Engineer: The target is a TonB-dependent receptor plug domain-containing protein from Weeksellaceae.

Target sequence: MKIKKLFYTIIFALILFSCKSRSITYNHTKIVKLQENGYSVFFDTLKINFKNFYSSKEQVNRITKNNRNKTINIKSKGNSNIIESENLKNKTIKNLSIPEFGLLIIDGYPVSSENLKTNVLIDLNSIKNIKILSKKNYQDKFPHLDLKGGIVILQTK

Starting binder: SIEEIIKKYKELSSLAGVFILSAESYLNSPQKNDEVRFKQVIELGEKVIKMAADYKEFVIEELKKAQ

Analyst: Every structure and outcome here is a computational prediction, with nothing measured at the bench.

Engineer: The first round is G17L, in the binder's first helix. How does it fare?

Analyst: It comes out behind in the prediction. Gly17 only grazes the target's Phe142, while leucine reaches both Lys141 and Phe142. But the binder's Ser14 loses its hold on target His144, and its Val18 leaves target Leu103, so the bulk may push the helix out of place.

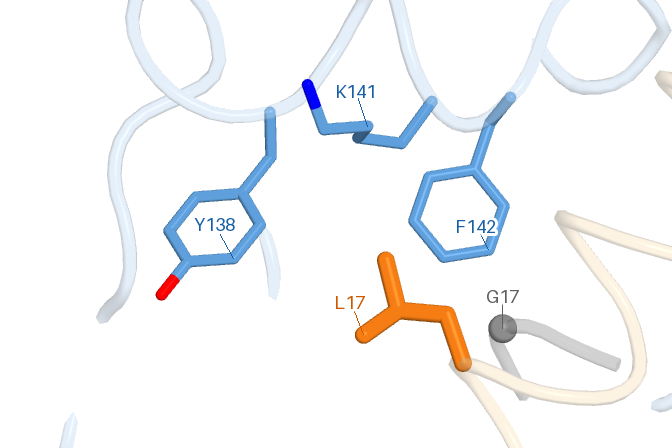
G17L beside target Tyr138, Lys141 and Phe142, with the old side chain in gray, the new in orange and target residues in blue. The close-ups each come from a single predicted structure, whose polar contacts are dashed; only those that persist from model to model count as bonds in the text.

Engineer: And G17A?

Analyst: Predicted binding is about the same. Alanine rests against the target's Phe142, but the binder's Ser14 gives up that ring and other nearby contacts reshuffle. A methyl group seems to fit without adding much.

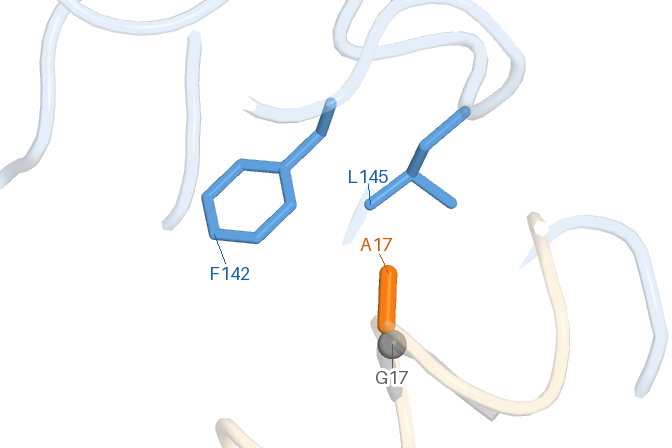
G17A with target Phe142 and Leu145.

Engineer: What about V36K, early in the second helix?

Analyst: That is a large predicted loss. Val36 nestles among the target's His28, Thr29, Val32 and Lys51, and with lysine the binder has no reliable placement. A long, charged chain probably suits this niche poorly, especially beside another lysine.

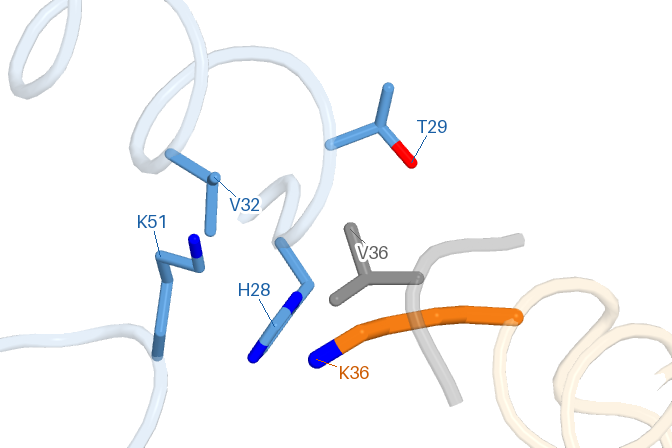
V36K with target His28, Thr29, Val32 and Lys51.

Engineer: Does V36R behave differently?

Analyst: It too is expected to reduce affinity sharply, and the binder's position is again uncertain. Arginine shares lysine's length and charge, so the result points the same way, toward valine's compact, nonpolar shape.

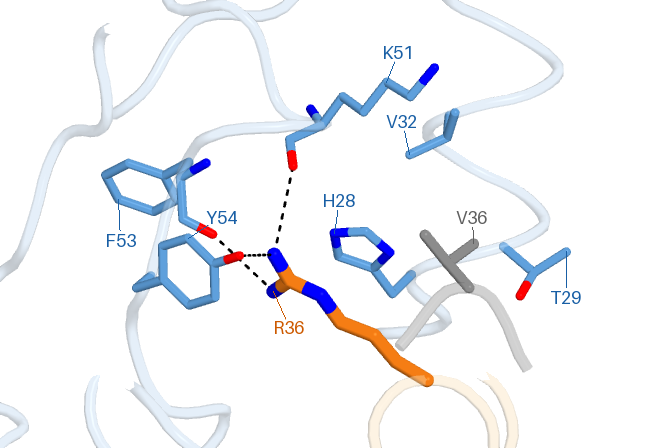
V36R with target His28, Thr29, Val32, Lys51, Phe53 and Tyr54.

Engineer: What comes of K10R/L21T, both in the first helix?

Analyst: The pair draws level with the parent, which stays. Arg10 keeps lysine's contact with the target's Pro143 and adds a hydrogen bond to its backbone. Leu21 lies against the target's hydrophobic Ile105, Phe142 and Ile151, whereas the shorter threonine retains only Ile105. A gain may offset a loss, but their effects cannot be separated.

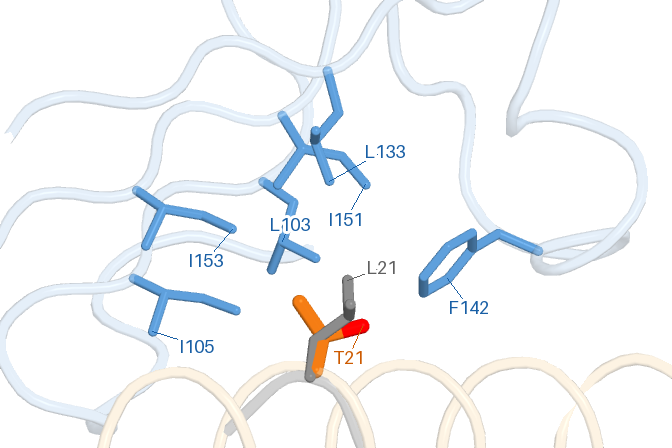
L21T with target Leu103, Ile105, Leu133, Phe142, Ile151 and Ile153.

Engineer: How about R37S, in the second helix?

Analyst: It is predicted to impair binding severely. Arg37 hydrogen-bonds to the target's His28 and Tyr54 and to the backbone of Lys51 and Phe53. With serine, no dependable binding arrangement emerges. Arginine's reach and branching hydrogen-bond donors probably anchor this region.

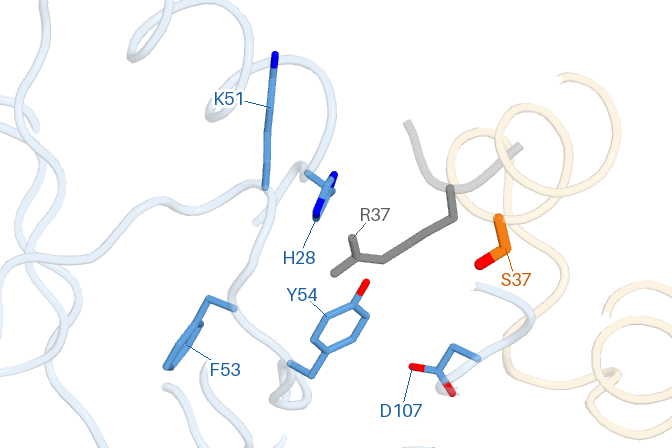
R37S with target His28, Lys51, Phe53, Tyr54 and Asp107.

Engineer: And M51E/E57D, farther along that helix?

Analyst: This is a predicted gain, and it becomes the parent. Neither position touches the target consistently, before or after, so the contacts do not explain it, and neither substitution can take the credit alone.

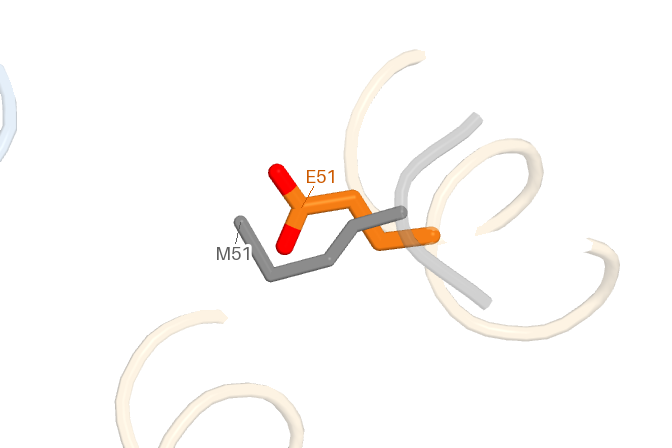
M51E, with no target residue close enough to be drawn.

Engineer: What does K10V do to that parent?

Analyst: It is expected to reduce affinity. Valine keeps lysine's contact with the target's Pro143 and adds His144, but the binder's Ser13, Ser14 and Val18 each lose packing. Valine is less at home in helices than lysine or arginine, which might unsettle this stretch.

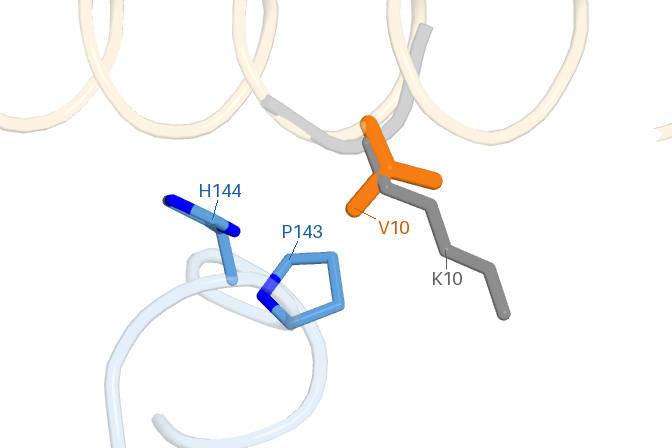
K10V with target Pro143 and His144.

Engineer: How does S29H/R37N turn out?

Analyst: The prediction puts it behind. In the binder's connecting loop, His29 preserves serine's hydrogen bond to the target's Asp107 and adds one to the backbone of Thr156. Asn37, however, merely brushes target His28, losing arginine's bonds to the Lys51 and Phe53 backbone. Given R37S, I suspect the missing arginine, though this pair cannot establish that.

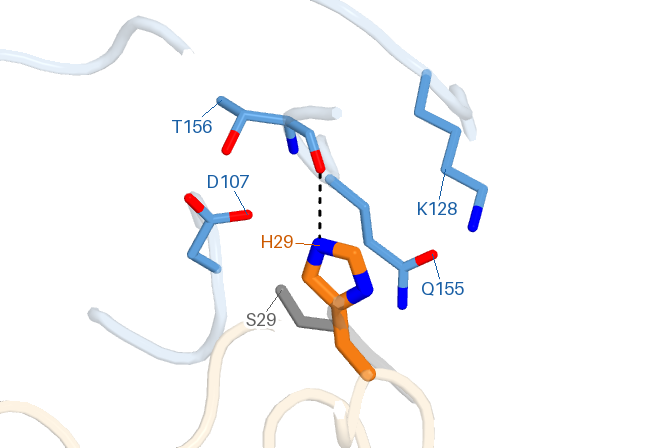
S29H with target Asp107, Lys128, Gln155 and Thr156.

Engineer: What happens with G17S?

Analyst: It is predicted to improve binding and is carried forward. Where glycine hardly meets the target, serine lies against Lys141 and Phe142 and hydrogen-bonds to the Lys141 backbone. It seems small enough to avoid leucine's disruption while offering a hydroxyl that alanine lacks.

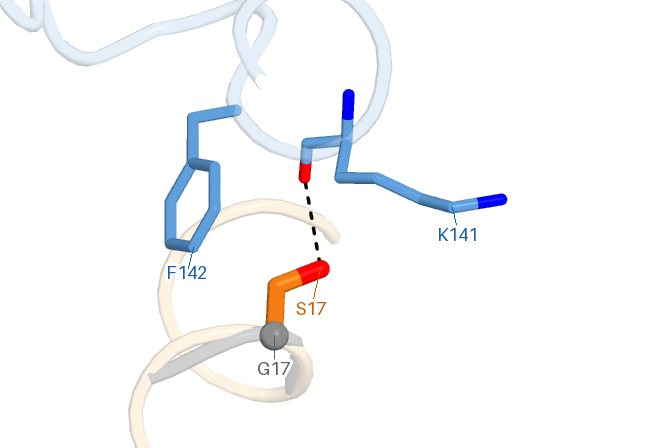
G17S with target Lys141 and Phe142.

Engineer: And D34N, in the binder's loop?

Analyst: This comes out ahead in the prediction, giving a new parent. Aspartate and asparagine both touch and hydrogen-bond to the target's His28, and elsewhere the binder's Ser22 gains contact with target Gly108. A neutral amide may suit the site better than a negative charge, but the contacts offer little explanation.

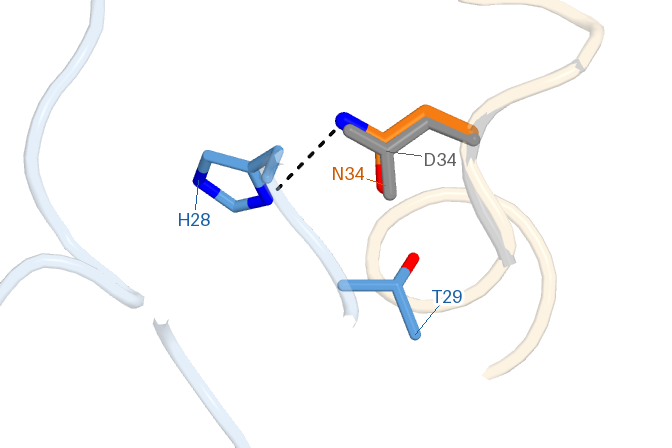
D34N with target His28 and Thr29.

Engineer: What about S22M, in the first helix?

Analyst: The predicted loss is large. Serine sits against the target's Gly108, and methionine extends to Pro110 as well. Despite some new contacts elsewhere, the binder's Ser25 and Ser29 lose hydrogen bonds to target Gln155 and Asp107, respectively. The longer side chain may shift a closely fitted helix.

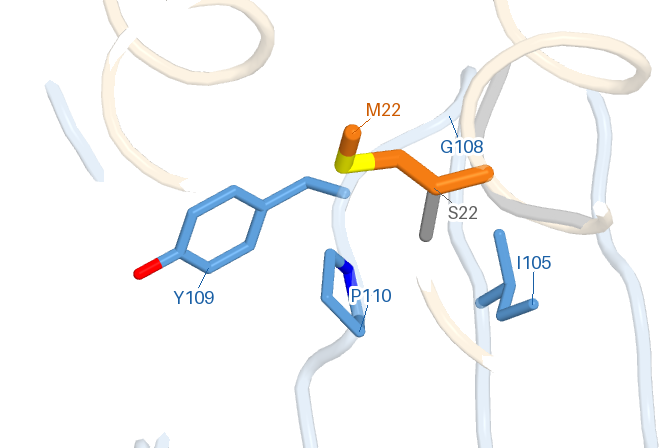
S22M with target Ile105, Gly108, Tyr109 and Pro110.

Engineer: Does I20V change anything?

Analyst: The prediction is essentially unchanged, so the parent stands. Neither side chain at this first-helix position makes lasting contact with the target, which probably explains why trimming it matters little.

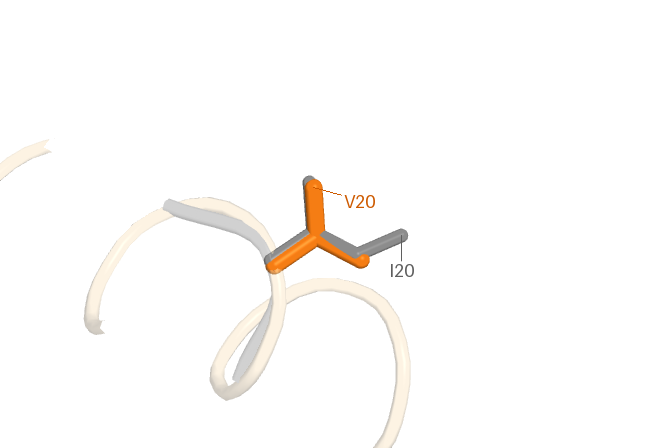
I20V, with no target residue near enough to be drawn.

Engineer: How does S17E/Q31M compare?

Analyst: It is predicted to impair binding. Glu17 still touches the target's Lys141 and Phe142 but lacks serine's bond to the backbone. In the binder's loop, Met31 stays against target Asp107 but forfeits glutamine's hydrogen bonds to Thr156 and the Lys157 backbone. Both remove hydrogen-bond donors, so either could be responsible.

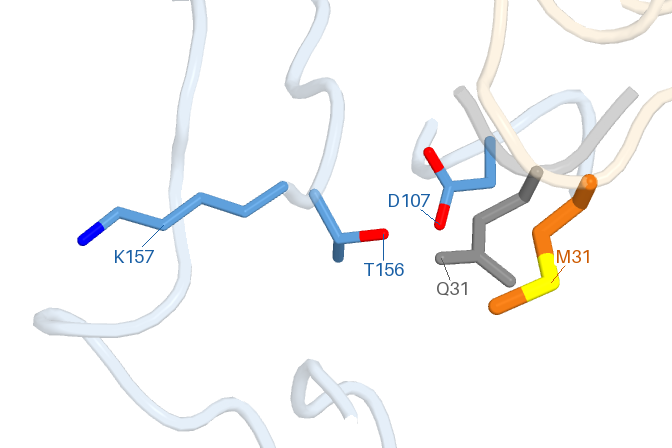
Q31M with target Asp107, Thr156 and Lys157.

Engineer: And R37V?

Analyst: It falls far behind in the prediction. Valine touches the target's Asp107, but arginine's contact with Tyr54 and its bonds to the Lys51 and Phe53 backbone disappear. Like serine and asparagine, valine is probably too short, and its side chain cannot hydrogen-bond.

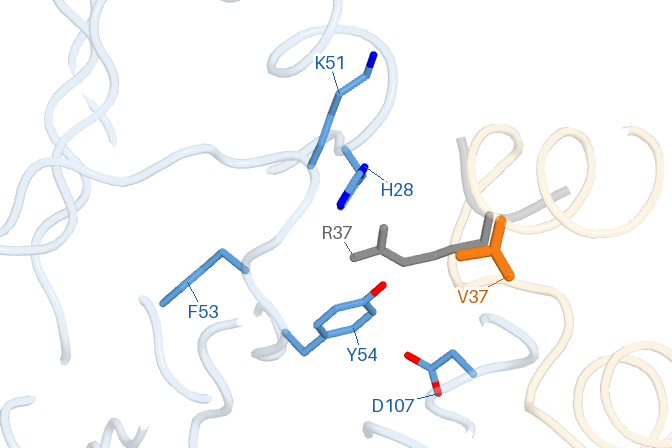
R37V with target His28, Lys51, Phe53, Tyr54 and Asp107.

Engineer: What is the outcome for L21H?

Analyst: It is expected to reduce affinity greatly. In this parent, Leu21 fits among the target's Ile105, Leu133, Phe142 and Ile151; with histidine, the binder cannot be placed with confidence. The smaller threonine is tolerated alongside K10R, so the trouble may be a rigid, polar ring in a hydrophobic patch.

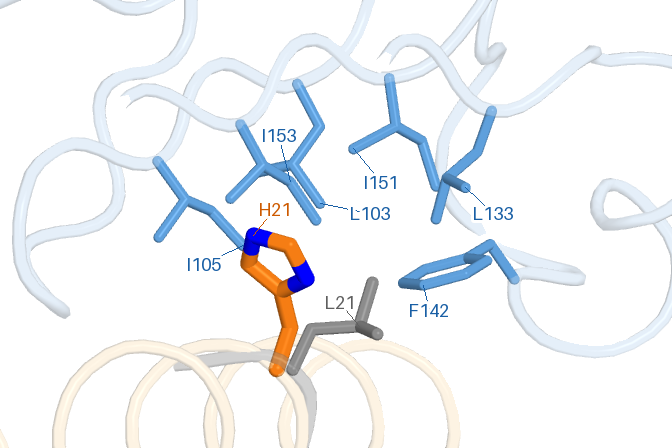
L21H laid onto the parent's pose, with target Leu103, Ile105, Leu133, Phe142, Ile151 and Ile153.

Engineer: And A66I, near the binder's C-terminus?

Analyst: It makes no appreciable difference to predicted binding and is not kept. Neither alanine nor isoleucine engages the target steadily, so the extra hydrophobic surface appears to go unused.

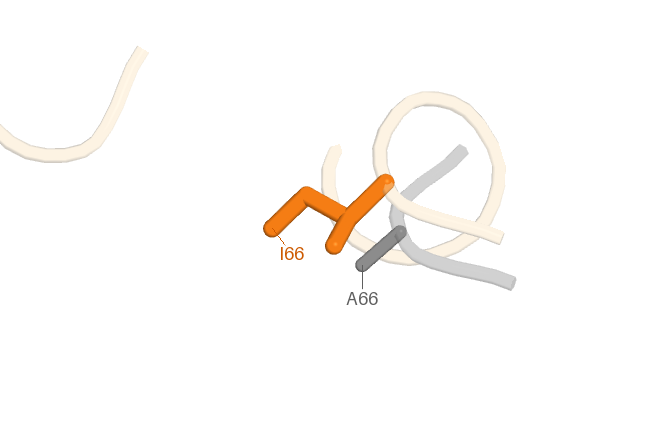
A66I, with no target residue close enough to be drawn.

Engineer: Which design is best overall?

Analyst: The one carrying G17S/D34N/M51E/E57D. It comes out far ahead of the start in the prediction, with a confidently modelled interface.

Final binder: SIEEIIKKYKELSSLASVFILSAESYLNSPQKNNEVRFKQVIELGEKVIKEAADYKDFVIEELKKAQ

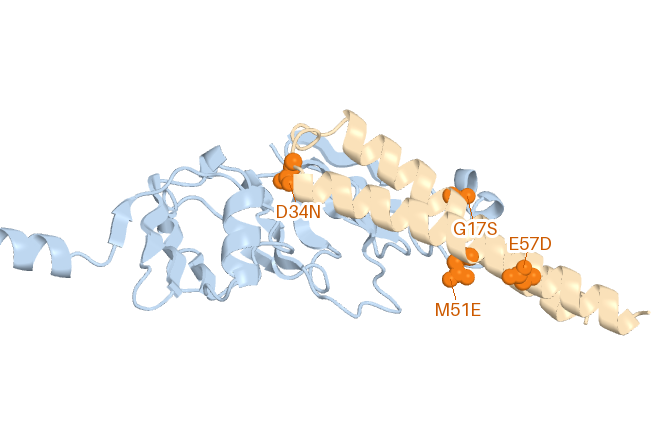
The whole final complex, with the target pale blue, the binder pale orange and side chains that differ from the start as orange spheres.

Engineer: So what does this target want from a binder?

Analyst: The predictions favor a first helix that lies close to the target. Binder Leu21 covers the hydrophobic patch around target Ile105 and Phe142, with binder Val18 alongside. Small serines suit binder positions 17 and 22, the former bonding to the target's Lys141 backbone and the latter fitting against Gly108.

In the binder's loop, the favored design has polar Ser29, Gln31 and Asn34, which bond to target Asp107, Thr156 and His28, respectively. Its second helix needs compact, nonpolar Val36 near target Val32, and Arg37 reaching the backbone of target Lys51 and Phe53. Glu51 with Asp57 in the binder is also favored, for reasons that remain unclear.

On the binder, the predictions argue against bulk at 17 or 22, valine at 10, histidine at 21, long positive side chains at 36 and shorter replacements for Arg37. An added contact counts for little when it disturbs those around it.